Researcher: The target is a phage gp6-like head-tail connector protein: MCSNKLLDKKPLSVPDQEPVDLESVKEFMNVDFDEKNNTISSLIIAARTLLEDKYDIGIVKKRLQVVVDNSCGGIELPGFPVSNISAVDKDGAVVDLNTIGGDVVYVESPCSCYLKISYDSGYEIADVPEVYKTAIKEQVTWMFSNLNDVEVAKTIAPLAEVNLLPYRRNGFGVFL

The starting design is a 69-residue minibinder: SLGEELMQQMLHRFAVQLIRVFRGNLEGIIRYLRELIREAKSRTERRFYEDALRIIQEELRRRRRSGEQ

Predicted starting complex, target first:
Amino acid sequence: MCSNKLLDKKPLSVPDQEPVDLESVKEFMNVDFDEKNNTISSLIIAARTLLEDKYDIGIVKKRLQVVVDNSCGGIELPGFPVSNISAVDKDGAVVDLNTIGGDVVYVESPCSCYLKISYDSGYEIADVPEVYKTAIKEQVTWMFSNLNDVEVAKTIAPLAEVNLLPYRRNGFGVFL
Amino acid sequence: SLGEELMQQMLHRFAVQLIRVFRGNLEGIIRYLRELIREAKSRTERRFYEDALRIIQEELRRRRRSGEQ
């Protein structure tokens, strides 16, 4: 089973909004004071980013670009769900792609060359699954409760992981 | 403190969700938690899983005393 090599991945845009707002997170945490508002707001961004990175998913819509060594003809695009997929070769010429898959989008091209693939990753705010919103709130709670623990900032909150177990579909953990 | 209160609330929710996900299989949860404790990378994670393990073990002992399954 040959797969093309992912050489680079970077954002082309930043999200305009987070899928949970400050007040909803404060309500979830039973925080009724304002002295930590900036901290909590920063943690929302950090939590969403950590979850996206650790599970290789897109929660909030943003534009991504990957560079692929197209020696095997196909690659799984990171950050599912993905949409609006386009590609150019090393010379900037448009390359047509084929997409295959249900839960994971696999792209392939007959071009045996480096490809720059640009696409949207994630959901519109209104469409973000509730399980992801809850996972973010739990992750913020975990980080906020342990602000002085550098390792906590790098780990998925225990409850966020358990809440996501039923939604694991691609063999990166427990199947439902 | 607020941090301690939040951690206790998380711990309670975690135990409840584990029982839900494992469909009441407390012995399965105990094995799962022991693996998480063994693999934990930080002291905070390990303590959290150890506290969860104690909650589940106490629930198992309670059900055995009352004859529940």
């Amino acid at each position: 089973m040959c797969s093309n090599k992912l050489l680079d991945k970077k954002p082309l845009s930043v999200p305009d909004q987070e899928p949970v707002d400050l007040e909803s997170v404060k309500e979830f945490m039973n925080v009724d004071f304002d002295e930590k508002n900036n901290t909590i707001s920063s943690l929302i961004i950090a939590a969403r980013t950590l979850l996206e990175d650790k599970y290789d998913i897109g929660i909030v819509k943003k534009r991504l670009q990957v560079v692929v060594d197209n020696s095997c003809g196909g690659i799984e695009l990171p950050g599912f769900p993905v949409s609006n997929i386009s590609a150019v070769d090393k010379d900037g010429a448009v390359v047509d792609l084929n997409t295959i898959g249900g839960d994971v989008v696999y792209v392939e091209s007959p071009c045996s060359c480096y490809l720059k693939i640009s696409y949207d990753s994630g959901y519109e705010i209104a469409d973000v699954p509730e399980v992801y919103k809850t996972a973010i709130k739990e992750q913020v709670t975990w980080m906020f409760s342990n602000l002085n623990d550098v390792e906590v900032a790098k780990t998925i909150a225990p409850l966020a992981e358990v809440n996501l177990l039923p939604y694991r579909r691609n063999g990166f953990g427990v199947f439902l | 403190s607020l941090g301690e209160e939040l951690m206790q609330q998380m711990l309670h929710r975690f135990a409840v969700q584990l029982i839900r996900v494992f469909r009441g299989n407390l012995e399965g949860i105990i094995r799962y938690l022991r693996e998480l404790i063994r693999e934990a990378k930080s002291r905070t994670e390990r303590r959290f899983y150890e506290d969860a393990l104690r909650i589940i073990q106490e629930e198992l002992r309670r059900r055995r005393r009352s004859g529940e399954q």

How does it sit?

Modeller: Binder helix 1 lays L2, L6, M7 and M10 over a patch including target M29, F33, T141, W142 and F144. Further along, binder R13 forms a salt bridge with target E138, while F14 and Q17 meet target L159 and V162. From helix 3, binder F48 rests against target W142 and P158. These structures are computed, and every effect on binding is judged from a model's assessment of the predicted interface, not measured.

Researcher: What do L6M, M7Q, Q9S and S42R do together?

Modeller: Predicted affinity falls. Binder M6 keeps the leucine's partners and R42 adds a salt bridge to target D149, but Q7 loses the methionine's contact with target W142. A polar amide may suit that aromatic surface less well, though the mutations aren't separated.

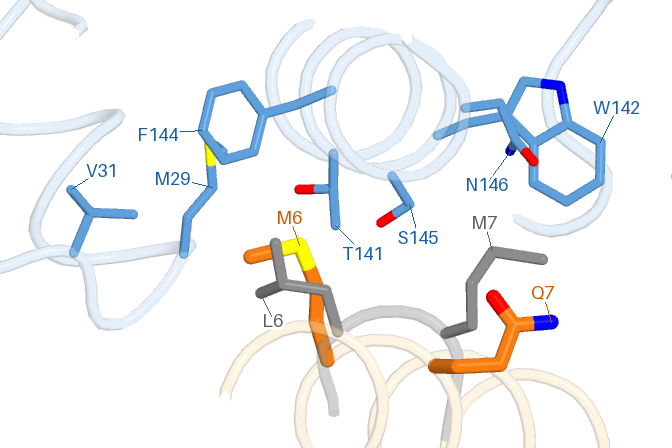
L6M and M7Q near target M29, W142 and F144, with old side chains gray, new ones orange and target residues blue. Throughout, dashed lines are the polar contacts of just the one model drawn; the description keeps to bonds found in a majority of the models.

Researcher: And L6Y with F14L?

Modeller: The calculation strongly disfavors them. Binder L14 retains the phenylalanine's partners, whereas Y6 leaves target M29 and F144 and lies against T141 and S145. The ring may be too bulky for the leucine's place.

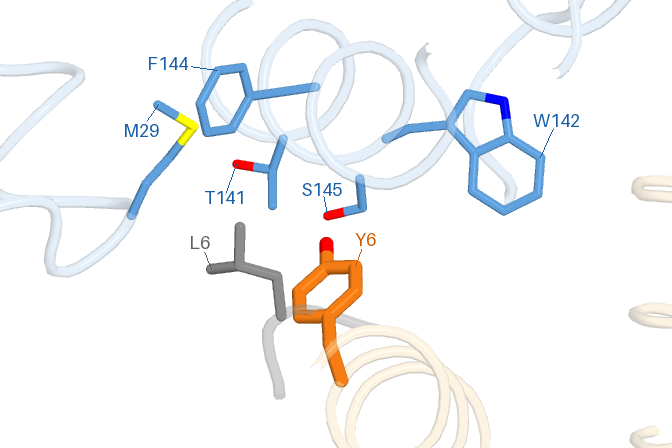
L6Y beside target M29, T141, F144 and S145.

Researcher: How about G3A and S42T?

Modeller: They are expected to help, and this mutant becomes the parent. Binder A3 settles against target S145, which glycine only grazed, and T42 reaches target V152 as well as E151. Each added methyl plausibly fills a little space, although binder T44 loses its hydrogen bond to target D149.

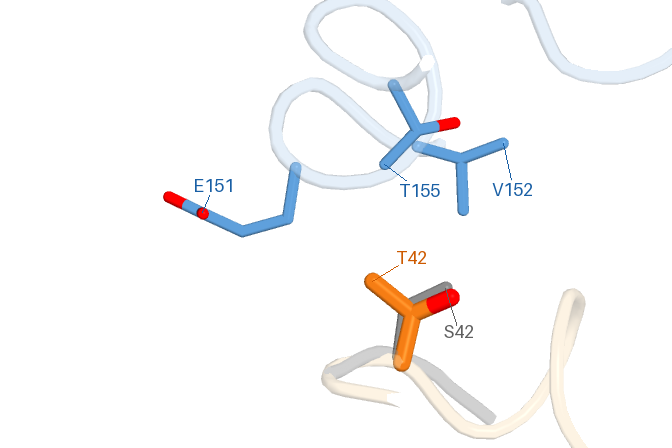
S42T beside target E151, V152 and T155.

Researcher: On that parent, what about L6Q, Y32K, T44S and E45D?

Modeller: Predicted affinity drops sharply. The mutant cannot be placed reliably, so its contacts are unknown. Glutamine makes a hydrophobic contact position polar, while S44 and D45 trim side chains that met target V152, W142 and T155. Any of these could contribute.

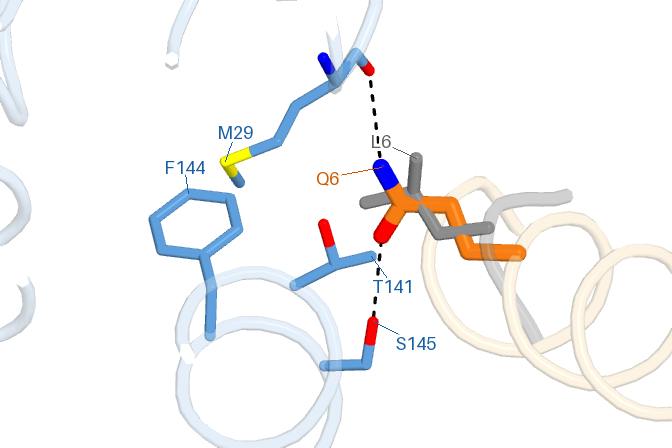
L6Q with target M29, T141 and F144.

Researcher: What happens with M10T and F14V?

Modeller: The modelled interaction gets much weaker. Binder T10 no longer reaches target T141 and W142, and V14 keeps target P158 and L159 but loses V162. These short, branched residues probably leave the hydrophobic center underfilled.

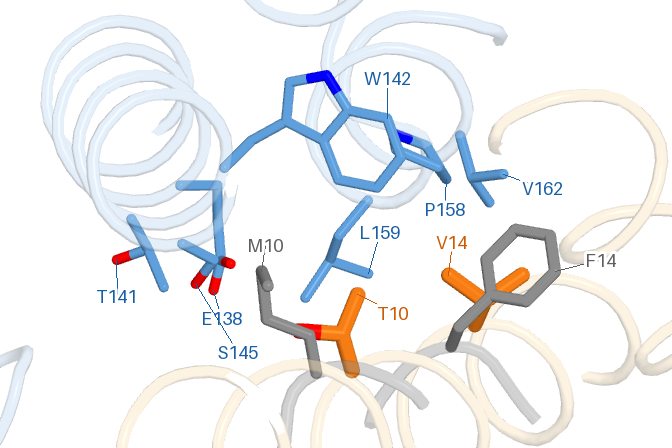
M10T and F14V facing target T141, W142, P158 and V162.

Researcher: Take L6I, R13E, L18Q and Y49M.

Modeller: That set is predicted to be highly deleterious, and no dependable binding arrangement emerges. Binder R13 paired with target E138, so glutamate may turn attraction into repulsion. The other mutations also alter interface residues, leaving the cause uncertain.

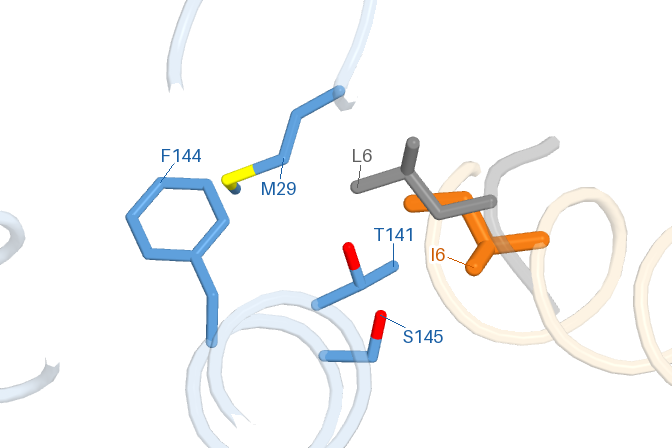
L6I with target M29, T141 and F144.

Researcher: What if L6M is paired with E45T?

Modeller: Predicted affinity rises, and both are carried forward. Binder M6 keeps target M29 and F144 but lets go of T141, while T45 only brushes target W142 and T155, where glutamate sat closely. The benefit may arise elsewhere: binder M10, V21 and F22 gain contacts with target L159, P166 and L165, respectively.

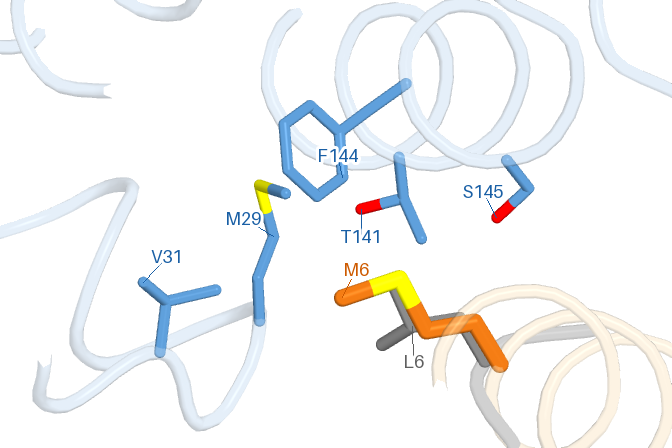
L6M among target M29, T141 and F144.

Researcher: How do R13D, Q17D, L18I and F48M fare?

Modeller: They are heavily disfavored by the calculation, which finds no trustworthy placement. In the parent, R13 pairs with target E138 and Q17 hydrogen-bonds to target N163. Short, acidic aspartates seem poor substitutes, and the binder also gives up its ring against target W142.

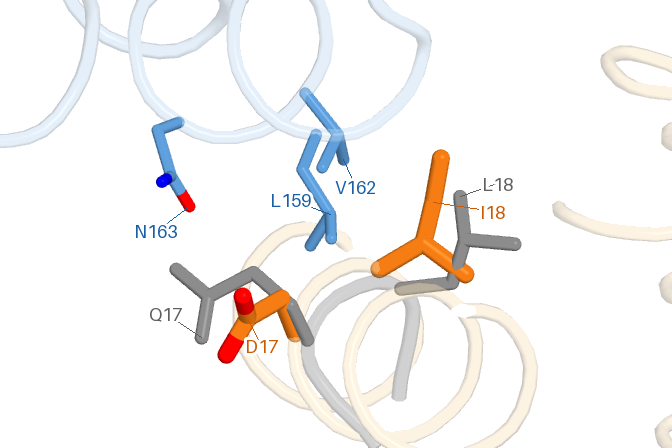
Q17D and L18I laid onto the parent's pose, near target L159, V162 and N163.

Researcher: And M10D, R13E, L18I and V21L?

Modeller: These are expected to hurt badly. The binding geometry is unresolved, but the parent suggests a reason: D10 would bury a charge against target W142 and L159, with E13 adding another near the acidic target E138.

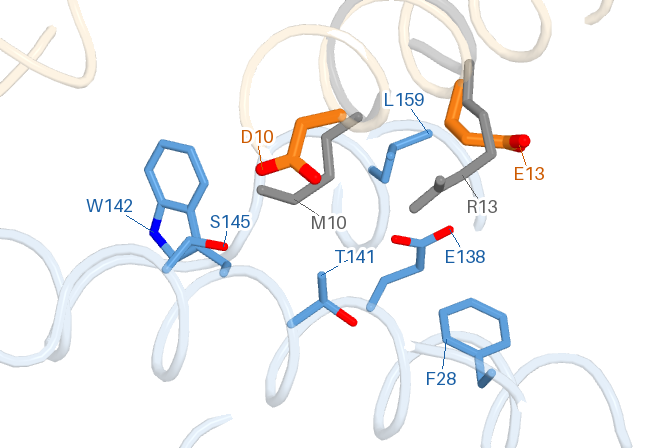
M10D and R13E laid onto the parent's pose, near target E138, W142 and L159.

Researcher: What comes of A3S and M10H?

Modeller: A much weaker modelled interaction. Binder S3 and H10 gain hydrogen bonds to the backbone of target S145 and L159, respectively. However, position 10 loses target T141, and binder F22 and Y32 come off target L165. The polar bonds apparently don't repay the lost packing.

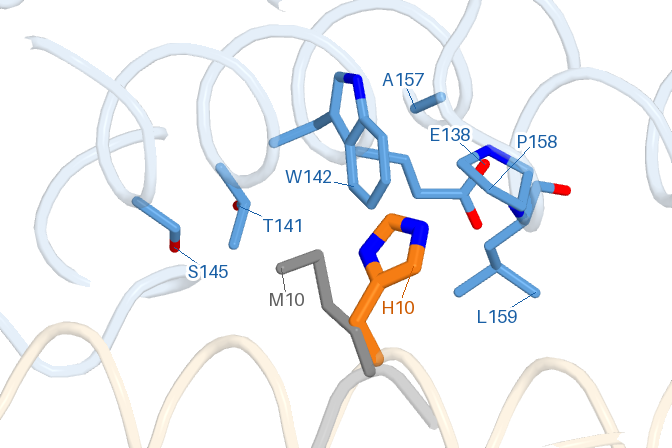
M10H among target E138, T141, W142 and L159.

Researcher: How about Q9D with Q17R?

Modeller: The pair is disfavored by the calculation. Binder R17 preserves the hydrogen bond to target N163 but fits against it less closely, and D9 loses a marginal contact with target N30. Binder V21 and F22 also leave target P166 and L165, which may matter more.

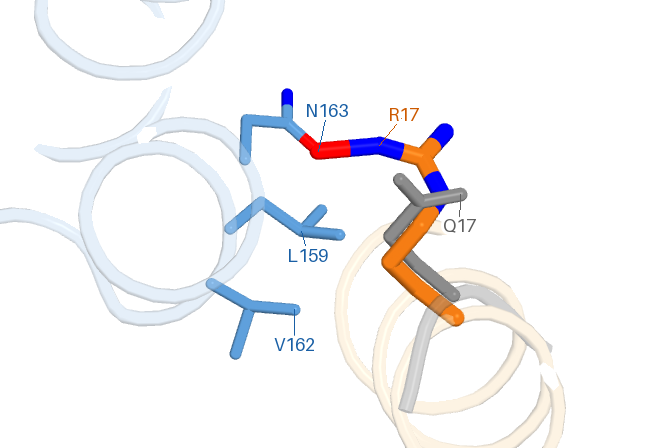
Q17R beside target L159, V162 and N163.

Researcher: What about A15V, L18A, S66R and E68L?

Modeller: The modelled interaction gets stronger, making this the new parent. Binder A18 only skims target V162, where leucine made firm contact, and the other positions have no persistent target partner before or after. Binder Y32 gains a hydrogen bond to target E161, but the contacts don't clearly explain the improvement.

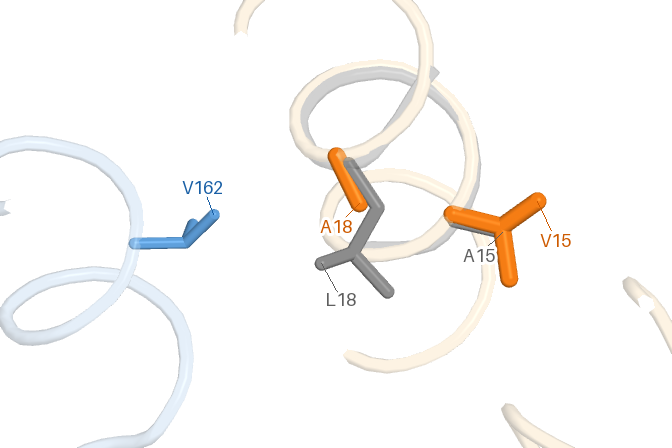
L18A and A15V with target V162.

Researcher: Suppose L2V, R13M, F48L and Y49K come together.

Modeller: Predicted affinity falls steeply. Binder V2 loses target F33, M13 cannot form the salt bridge with target E138, and L48 loses target W142. A new salt bridge from binder K49 to target E161, and added contacts near the target's C-terminus, seem insufficient to compensate.

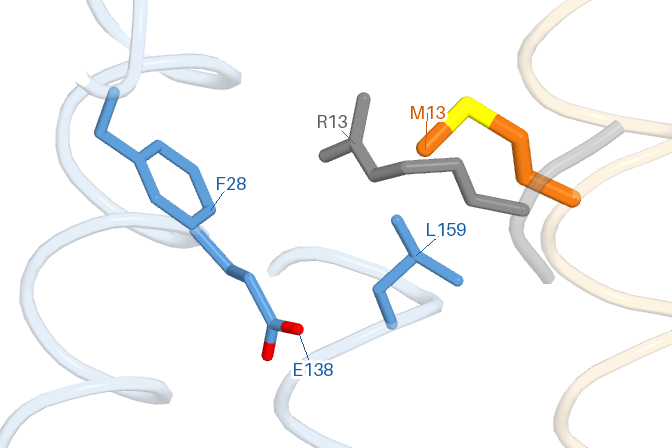
R13M near target F28, E138 and L159.

Researcher: And M10Y with T44L?

Modeller: This mutant is predicted to be deleterious. Binder Y10 trades target T141 for P158 and hydrogen-bonds to the L159 backbone, while binder L44 adds target W142. Meanwhile, binder L2, A3 and M6 lose contacts, suggesting that the added bulk displaces the start of helix 1.

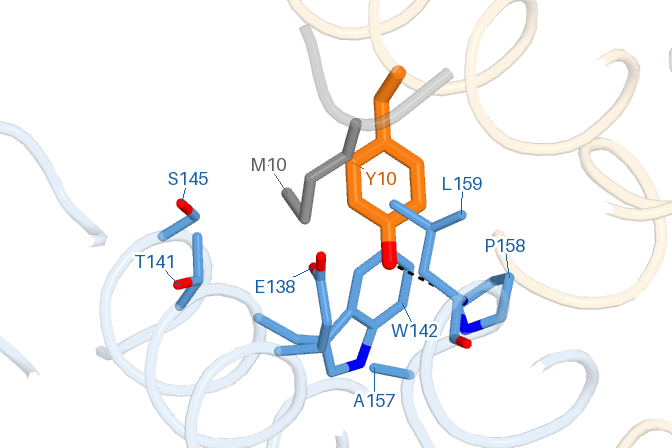
M10Y among target T141, W142, P158 and L159.

Researcher: What do H12Q and L60R do?

Modeller: They are predicted to be about neutral, and the parent stays. Neither binder position engages the target consistently with either side chain, which probably explains the tolerance.

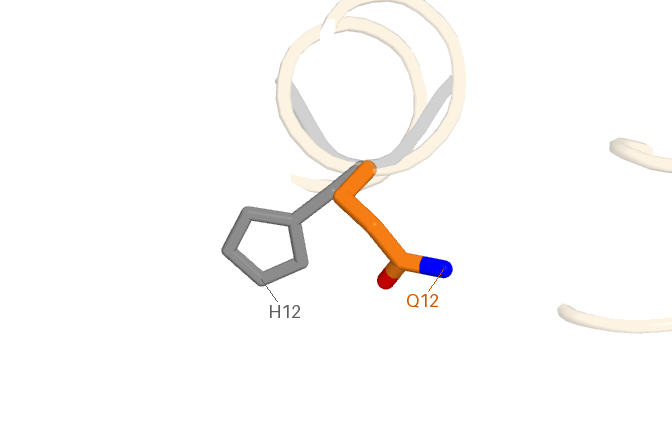
H12Q, with no target residue close enough to draw.

Researcher: How does R13E with A18K fare?

Modeller: The calculation strongly disfavors it and cannot settle on a bound position. Repulsion from target E138 is again plausible, but binder K18 would also bring a charge near the hydrophobic target V162.

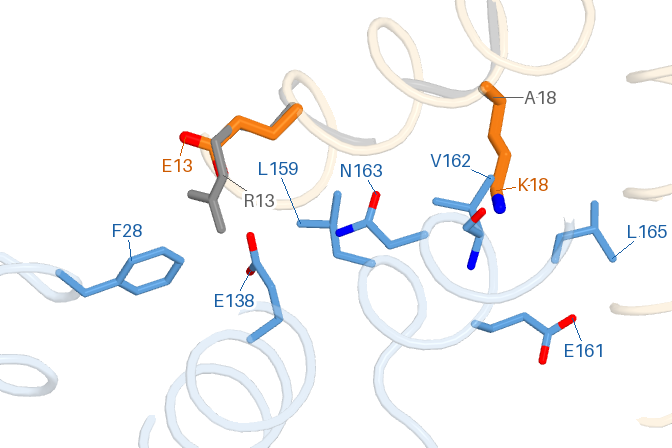
R13E and A18K laid onto the parent's pose, near target E138, L159 and V162.

Researcher: What about T42S and F48M?

Modeller: The modelled interaction weakens greatly. Binder S42 loses target V152, while M48 still meets target W142 and P158. Binder A3 also leaves target S145, and Y32 loses its hydrogen bond to target E161. Methionine may cover tryptophan less well than a flat ring does, but the contacts don't fully explain so large a fall.

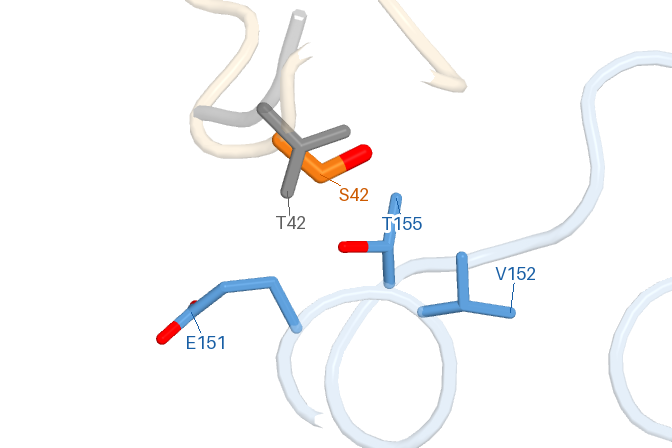
T42S beside target E151, V152 and T155.

Researcher: And M10Y, R13K, T42Y and Y49W?

Modeller: They are expected to hurt a great deal. Yet binder K13 keeps the salt bridge, W49 stays on target P158, and both tyrosines add hydrogen bonds. Binder Y42 does lose target V152, and A3 loses target S145. Crowding by larger rings is possible, though the contacts offer no clear answer.

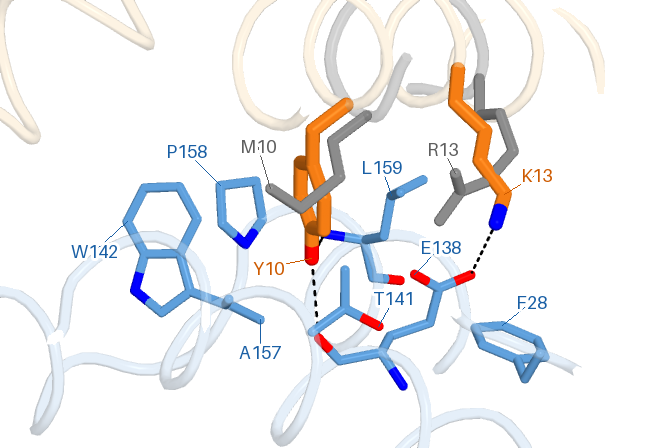
M10Y and R13K near target E138, W142 and L159.

Researcher: Which design comes out best overall?

Modeller: The one carrying G3A, L6M, A15V, L18A, S42T, E45T, S66R and E68L. The calculation favors it far above the start and predicts its interface confidently.

Its sequence is: SLAEEMMQQMLHRFVVQAIRVFRGNLEGIIRYLRELIREAKTRTTRRFYEDALRIIQEELRRRRRRGLQ

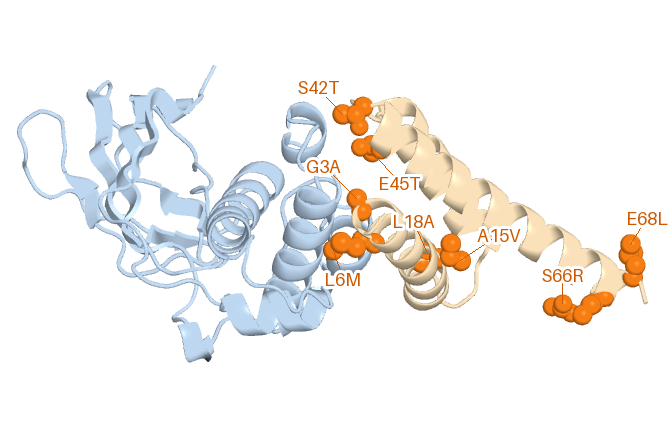
The final complex, with the target pale blue, the binder pale orange and side chains that differ from the start as orange spheres.

Researcher: What does this target want from a binder?

Modeller: The predictions favor closely fitted hydrophobic coverage of target W142, P158, L159 and V162, supplied by flexible methionines at binder positions 7 and 10 and aromatic rings at 14 and 48. Beside that patch, they favor binder R13 opposite target E138, and Q17 hydrogen-bonding to target N163. Position 6 suits methionine or leucine against target M29 and F144.

At the edges, the favored design has alanine at 3 against target S145 and threonine at 42 against target V152. Binder V21, F22 and Y32 extend the coverage toward target L165 and P166, with Y32 also bonding to target E161.

The predictions argue against acids at binder position 13, short, polar or ring-bearing replacements at 10, tyrosine or glutamine at 6, and removing the rings at 14 and 48. Every mutant combines mutations, so these preferences are inferences. Across them, extra hydrogen bonds or salt bridges repeatedly fail to raise predicted affinity when existing packing is lost.